# Shaping a minibinder for a YokE-like PH domain

This site asks a binder to handle two kinds of chemistry at once. Aromatic and aliphatic side chains offer oily surface to cover, while the loops beside them expose hydroxyls, backbone groups and an arginine that need partners once water is displaced. The target is a YokE-like PH domain-containing protein from Furfurilactobacillus rossiae, and the binder is an 89-residue helical miniprotein. All structures and outcomes here are computed predictions, with no experimental check.

Target sequence: MNKMASSIQEIVNFKVAHGYSNKPNNFVQVMSLHDYHNLWITWLAILGTKNNIICFEDQGLVLIPSTFSGKIIGEPKLIPINQILGVEFKRRISTTLIHFSGENTGIDFVASNFTAVIPWQKSNLLHLGGNK

Starting binder: SDDEGLSPEEREELRRWRLSVLANKLRLVRNAPDDEDSRIEAFVLMLEAVEVMKQQDPAMAKRLKALADAGDVPGFLEALSRWLAAASQ

Modelled complex:
């Protein structure tokens, strides 16, 4: 129960306990990259990357600190909906780039389109990409 | 977790599925053009491969992490490729 990704039910229970929805499919595991245009493939660059389960909630974007394999490891943070001006999905062969834009800023995430370690990732990402 | 409540046959099926995902991603990465998007794809594959290998072959996981730390992407992908080929026998 504690080796890989948190289950859908564990994530739903966590979200509800923090005042968010019981939706089972509004979240994906992502990495935030410091500068995805100049990505250097080294372990040291990887260690500077933050992993989150991000949840698309009525209140805004909820970021749950996670491992790369999708296990919850910390308390959620909320980016309120009124600070989000847009979201763009750019699907590649095995990853999707997700860009959130705000008034004077943006946040870039990378999500795996399919993964050996996170059973719910593929289905949830497809669901979210269709709900633009 | 992945192993809890699974029969030996179900655990082996999950193992084979995980390895097939890595093999598919490796093929995609090796056949992709050399551009920024392909480097991102390779980066994600390398992270995923290390996570899977921690459970399948901890010594290989350590070797793969060392290759990633050294920035040796071709060496990483070759080592992963050989391991996957051997595992499919």
């Amino acid at each position: 129960m504690n080796k890989m990704a948190s289950s859908i039910q564990e994530i739903v229970n966590f979200k509800v306990a923090h005042g968010y929805s019981n939706k089972p499919n509004n979240f994906v595991q992502v990495m935030s990259l410091h500068d995805y245009h100049n990505l250097w493939i080294t372990w040291l660059a990887i260690l500077g990357t933050k992993n989150n389960i991000i949840c698309f909630e009525d209140q805004g974007l909820v970021l749950i600190p996670s491992t790369f394999s999708g296990k919850i490891i910390g308390e959620p943070k909320l980016i309120p909906i009124n600070q989000i001006l847009g979201v763009e999905f750019k699907r590649r062969i095995s990853t999707t780039l997700i860009h959130f834009s705000g008034e004077n800023t943006g946040i870039d995430f990378v999500a795996s389109n399919f993964t050996a370690v996170i059973p719910w990732q593929k289905s949830n990402l497809l669901h979210l990409g269709g709900n633009k | 977790s992945d192993d809890e409540g699974l029969s030996p046959e179900e655990r082996e099926e999950l193992r084979r599925w995980r390895l097939s995902v890595l093999a598919n991603k490796l093929r995609l990465v090796r056949n992709a053009p050399d551009d920024e998007d392909s480097r991102i794809e390779a980066f994600v594959l390398m992270l995923e491969a290390v996570e899977v290998m921690k459970q399948q072959d901890p010594a290989m996981a350590k070797r793969l992490k060392a290759l990633a730390d050294a920035g040796d992407v071709p060496g990483f992908l070759e080592a992963l490729s050989r391991w996957l080929a051997a595992a499919s026998q």

Each candidate adds mutations to the baseline, the best design so far, and is compared with it. Mutations always refer to the binder.

## The central face of helix 2

One would expect the D2T+V44P candidate to bind more weakly than the baseline. Binder D2, in the opening loop, has no steady contact, while V44 in helix 2 rests against target T95. The candidate has no reliable docked position, plausibly because proline cannot donate the backbone hydrogen bond a helix needs.

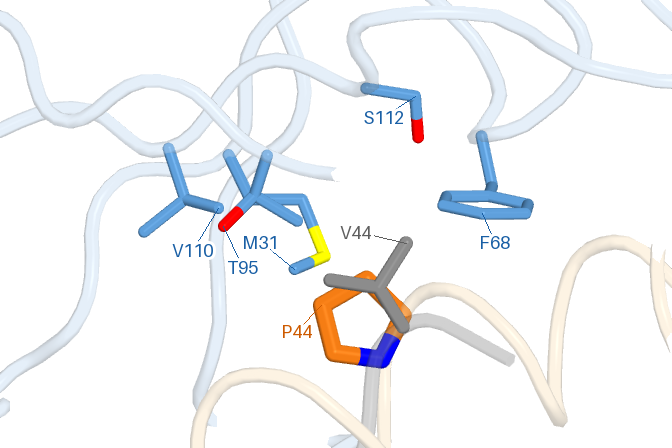
V44P laid onto the earlier pose near target F68, T95 and V110, with the old side chain gray, the new one orange and the target blue, as in all close-ups. Here and below, any dashes link polar atoms that lie close in one sampled model; a bond that most other predictions lack is treated as absent in the text.

The binder is next altered by D2V+E41Q, and its predicted grip loosens. Binder E41 hydrogen-bonds to the side chains and backbone of target S94 and T95. Glutamine may suit that arrangement less well, but the model settles on no placement and D2V could contribute.

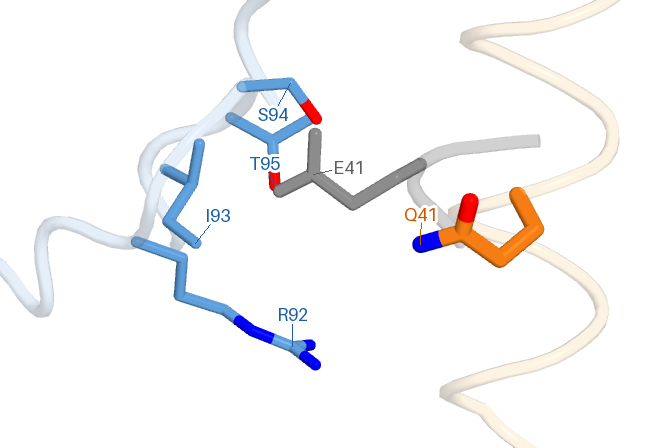
E41Q beside target R92, I93, S94 and T95.

With E36Q+I40V, predicted affinity stays about where it was, although the binder docks differently. Binder position 36 trades target Y36 and H37 for contact with L33 and a hydrogen bond to D108. Position 40 moves from target Y36 and V110 to L33 and L97. The new arrangement offers no clear advantage, so the baseline stands.

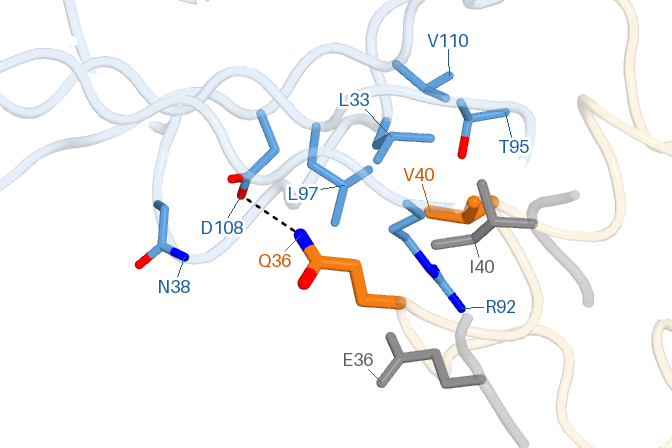
I40V and E36Q among target L33, L97, D108 and V110.

I40A+E51L probably makes a worse binder. Alanine removes most of the side chain that meets target Y36 and V110, and leucine replaces the glutamate lying against target F68. Either could explain why no convincing complex emerges.

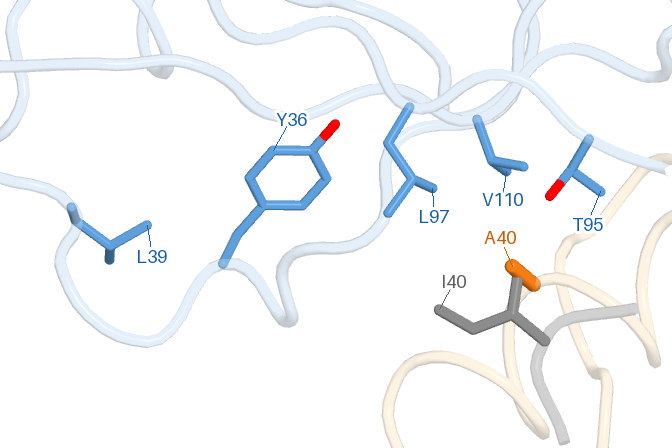
I40A near target Y36, L39 and V110.

## Around target R92 and the neighboring strands

The K25R+D37P candidate is a weaker predicted hit than the baseline, and its placement is uncertain. Binder K25, in helix 1, lies along target F114 and hydrogen-bonds to its backbone, while D37 forms a salt bridge with target R92. Proline removes that charge pair, and arginine changes the shape of the hydrogen-bond donor at position 25.

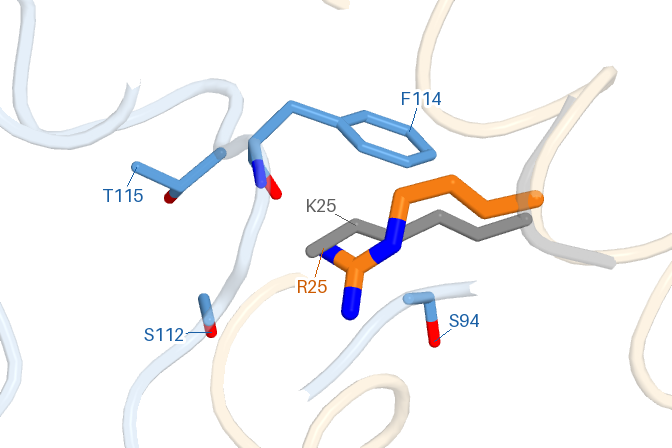
K25R laid onto the earlier pose near target S112 and F114.

For D37N+V44I, the computed outcome is positive for binding. Binder N37 keeps a hydrogen bond to target R92 in place of the salt bridge. I44, one carbon larger than valine, reaches target F68 and V110 instead of T95, and binder E48 gains a hydrogen bond to target S112. Fuller hydrophobic packing may outweigh the losses: binder I40 leaves target V110, and E41 releases the backbone of target S94 and T95. Both mutations enter the baseline.

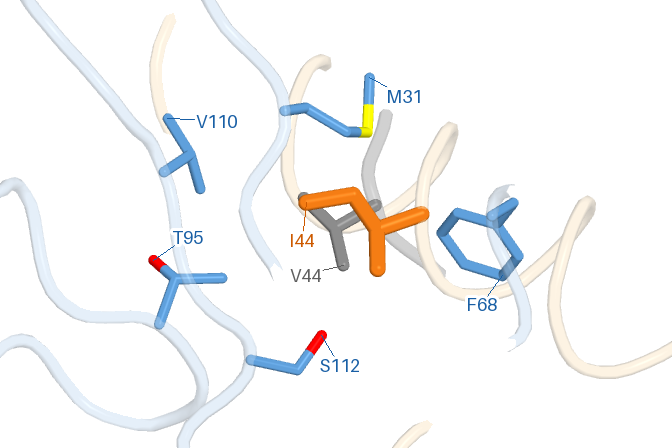
V44I among target M31, F68, T95, V110 and S112.

## The flanks of helix 2

One would expect N37D+F43G to bind about as tightly as the baseline. Aspartate restores the salt bridge to target R92, while glycine gives up the ring's contact with target M31. Binder R18 picks up target M4, and I40 loses target Y36. The effects may cancel or each be small, and neither mutation is kept.

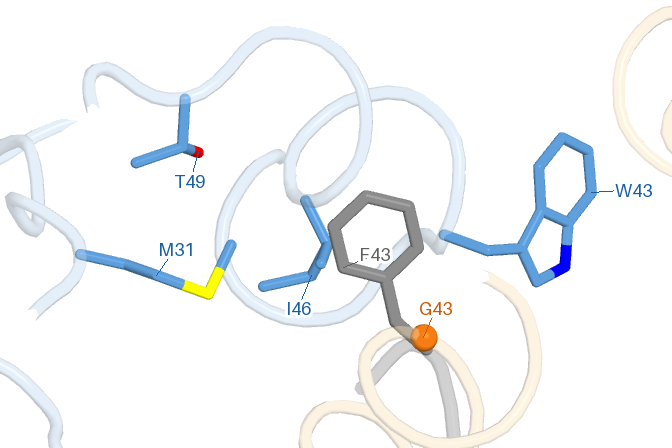
F43G near target M31, W43 and I46.

Altering the binder by S1L+E36R leaves its modelled grip much as it was. Binder L1 finds target P119, where serine had no steady partner. R36 lies against target W40, whereas glutamate only grazed target Y36 and H37, and binder N37 loses its hydrogen bond to target R92. These peripheral contacts bring no net benefit, and the baseline is unchanged.

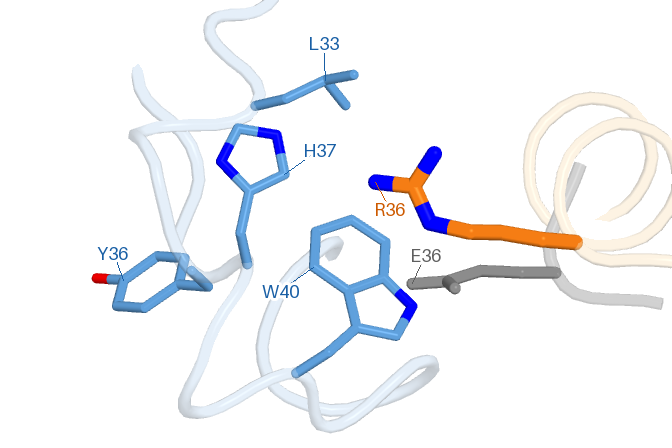
E36R near target Y36, H37 and W40.

## The target's F114–V117 loop and its surroundings

With S1M+R18L, predicted affinity falls sharply and no dependable pose remains. Binder S1 has no steady contact, but R18 in helix 1 presses against target A116 and hydrogen-bonds to its backbone. A leucine side chain cannot make that bond, so R18L is the likelier cause.

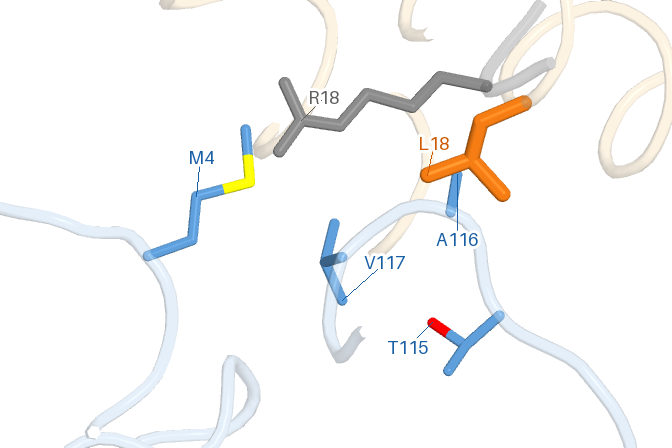
R18L laid onto the earlier pose near target M4 and A116.

N37E+V52W+Q55F probably makes a much worse binder, one the model cannot place with confidence. Glutamate lengthens the side chain facing target R92. Large rings replace binder V52, which only brushes target A116 and V117, and Q55, which touches target M4. Crowding is plausible, though the mutations cannot be judged separately.

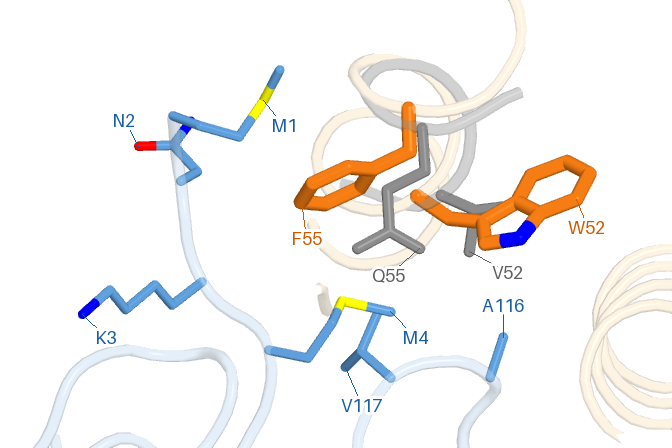
Q55F and V52W near target M4, A116 and V117.

The L22Y+I44L candidate is a far weaker predicted hit, with no settled pose. Binder L22 sits against target A116, where tyrosine may be too bulky. Leucine at 44 keeps isoleucine's size but moves its branch point, which could spoil the fit against target F68 and V110.

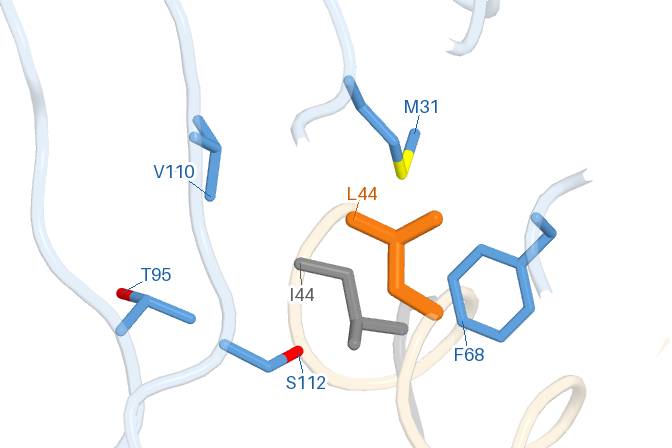
I44L laid onto the earlier pose near target F68 and V110.

For K25N+F43K, the computed outcome is strongly negative for binding, and docking is unresolved. Asparagine is probably too short to copy binder K25's reach to the backbone of target F114. Losing the F43 ring was tolerated earlier, but lysine also puts a charge beside nonpolar target M31.

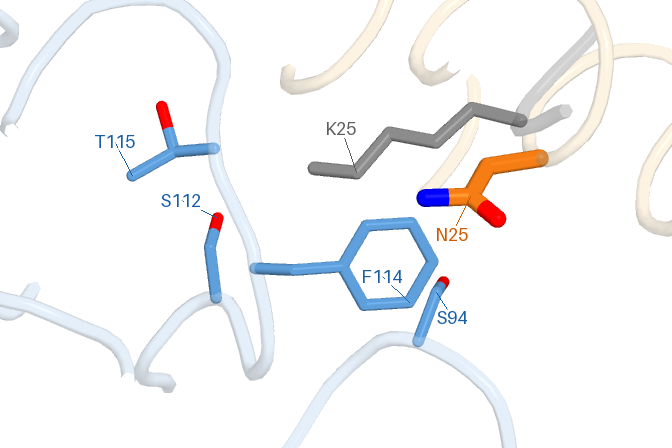
K25N laid onto the earlier pose near target S112 and F114.

One would expect I40K+E48H to bind far more weakly than the baseline. Binder E48 hydrogen-bonds to target S112, T115 and the backbone of A116, a network that histidine is unlikely to reproduce. Lysine meanwhile replaces the hydrophobic side chain against target Y36. No credible pose is found to separate these effects.

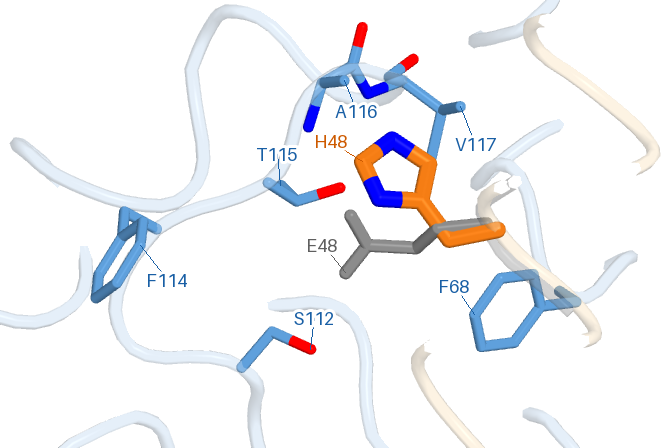
E48H laid onto the earlier pose near target S112, T115 and A116.

## From the target's R92–T95 stretch to its helical patch

The binder is altered by N37D+E41T, and its predicted grip tightens greatly. Binder D37 regains the salt bridge to target R92 and now also hydrogen-bonds to the backbone of I93, S94 and T95 and to the T95 side chain. T41 simply rests on target S94, giving up glutamate's hydrogen bonds. Binder K25 gains a bond to target S112 as E48 loses its own, while R18 reaches target M4 and L28 reaches target F114.

Aspartate at 37 made no such network alongside E41, which suggests that the shorter, uncharged threonine lets it settle into the loop. Both mutations join the baseline.

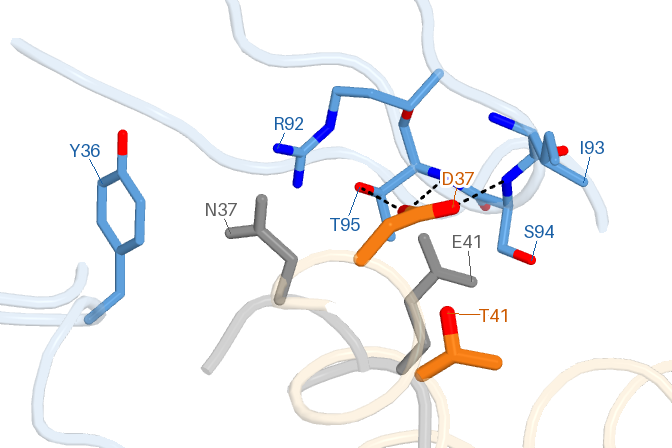
N37D and E41T along target R92, I93, S94 and T95.

With K25F+V52W, predicted affinity drops steeply and the pose becomes unreliable. Phenylalanine cannot supply binder K25's hydrogen bonds to target S112 and the F114 backbone. Tryptophan again adds bulk where V52 skims target M4, A116 and V117, so both mutations are suspect.

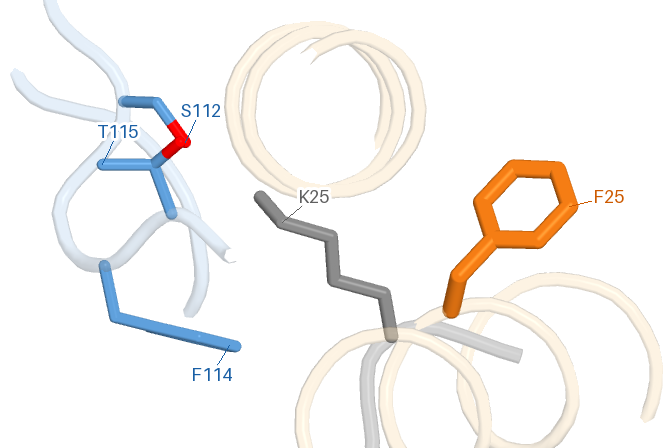
K25F laid onto the earlier pose near target S112, F114 and T115.

N24D+F43G+A68R probably makes a better binder. Binder D24 only grazes target F114, which asparagine lay against, and G43 trades the ring's packing on target M31 and I46 for slight contact with W43 and I46. R68, in helix 3, reaches target L47 where alanine had no steady partner, and binder T41 gains a hydrogen bond to target S94. The new contacts may compensate for the lost packing, but they do not clearly explain the gain. All three mutations are carried forward.

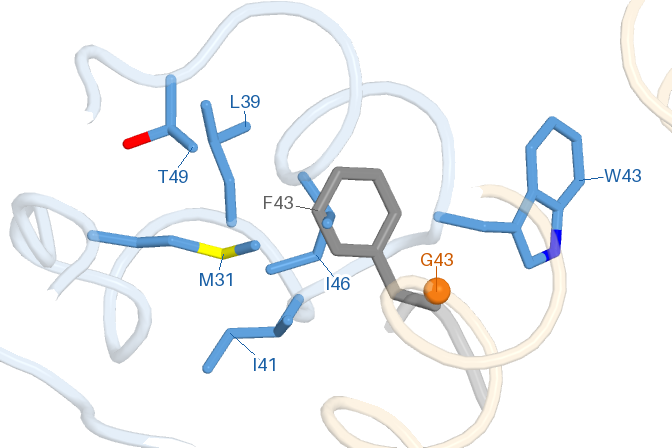
F43G near target M31, W43 and I46.

## The complete interface

The best design carries N24D+E41T+F43G+V44I+A68R, with D37 back as it began. It is predicted to bind far better than the starting design, and its interface is modelled with confidence.

Final binder: SDDEGLSPEEREELRRWRLSVLADKLRLVRNAPDDEDSRITAGILMLEAVEVMKQQDPAMAKRLKALRDAGDVPGFLEALSRWLAAASQ

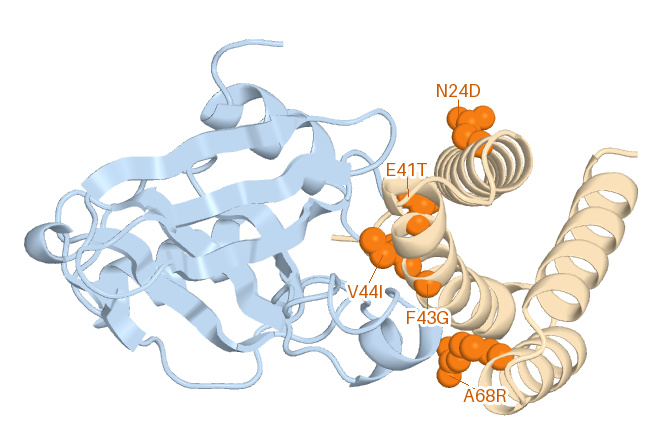
The final complex, with the target pale blue, the binder pale orange and side chains that differ from the start as orange spheres.

## What this target wants

The predictions favor polar side chains that reach the backbone of the target's loops. Binder D37 serves the target's R92–T95 stretch, apparently best with a small neighbor such as T41. Binder R18 and K25 supply long hydrogen-bond donors to target A116 and F114, and E48 bonds to target T115 and A116.

Around these anchors, the predictions favor closely fitting nonpolar residues. Binder I44 finishes against target M31 and S112, I40 against V110, V21 and L22 against A116, and L28 against I93 and F114. Binder position 43 needs no ring, and position 36 tolerates varied polar residues.

They disfavor proline in helix 2, extra aromatic bulk at binder positions 22, 52 and 55, lysine at 40 or 43, and replacing R18, K25 or E48. Because every candidate combines mutations, each of these single-position lessons remains an inference.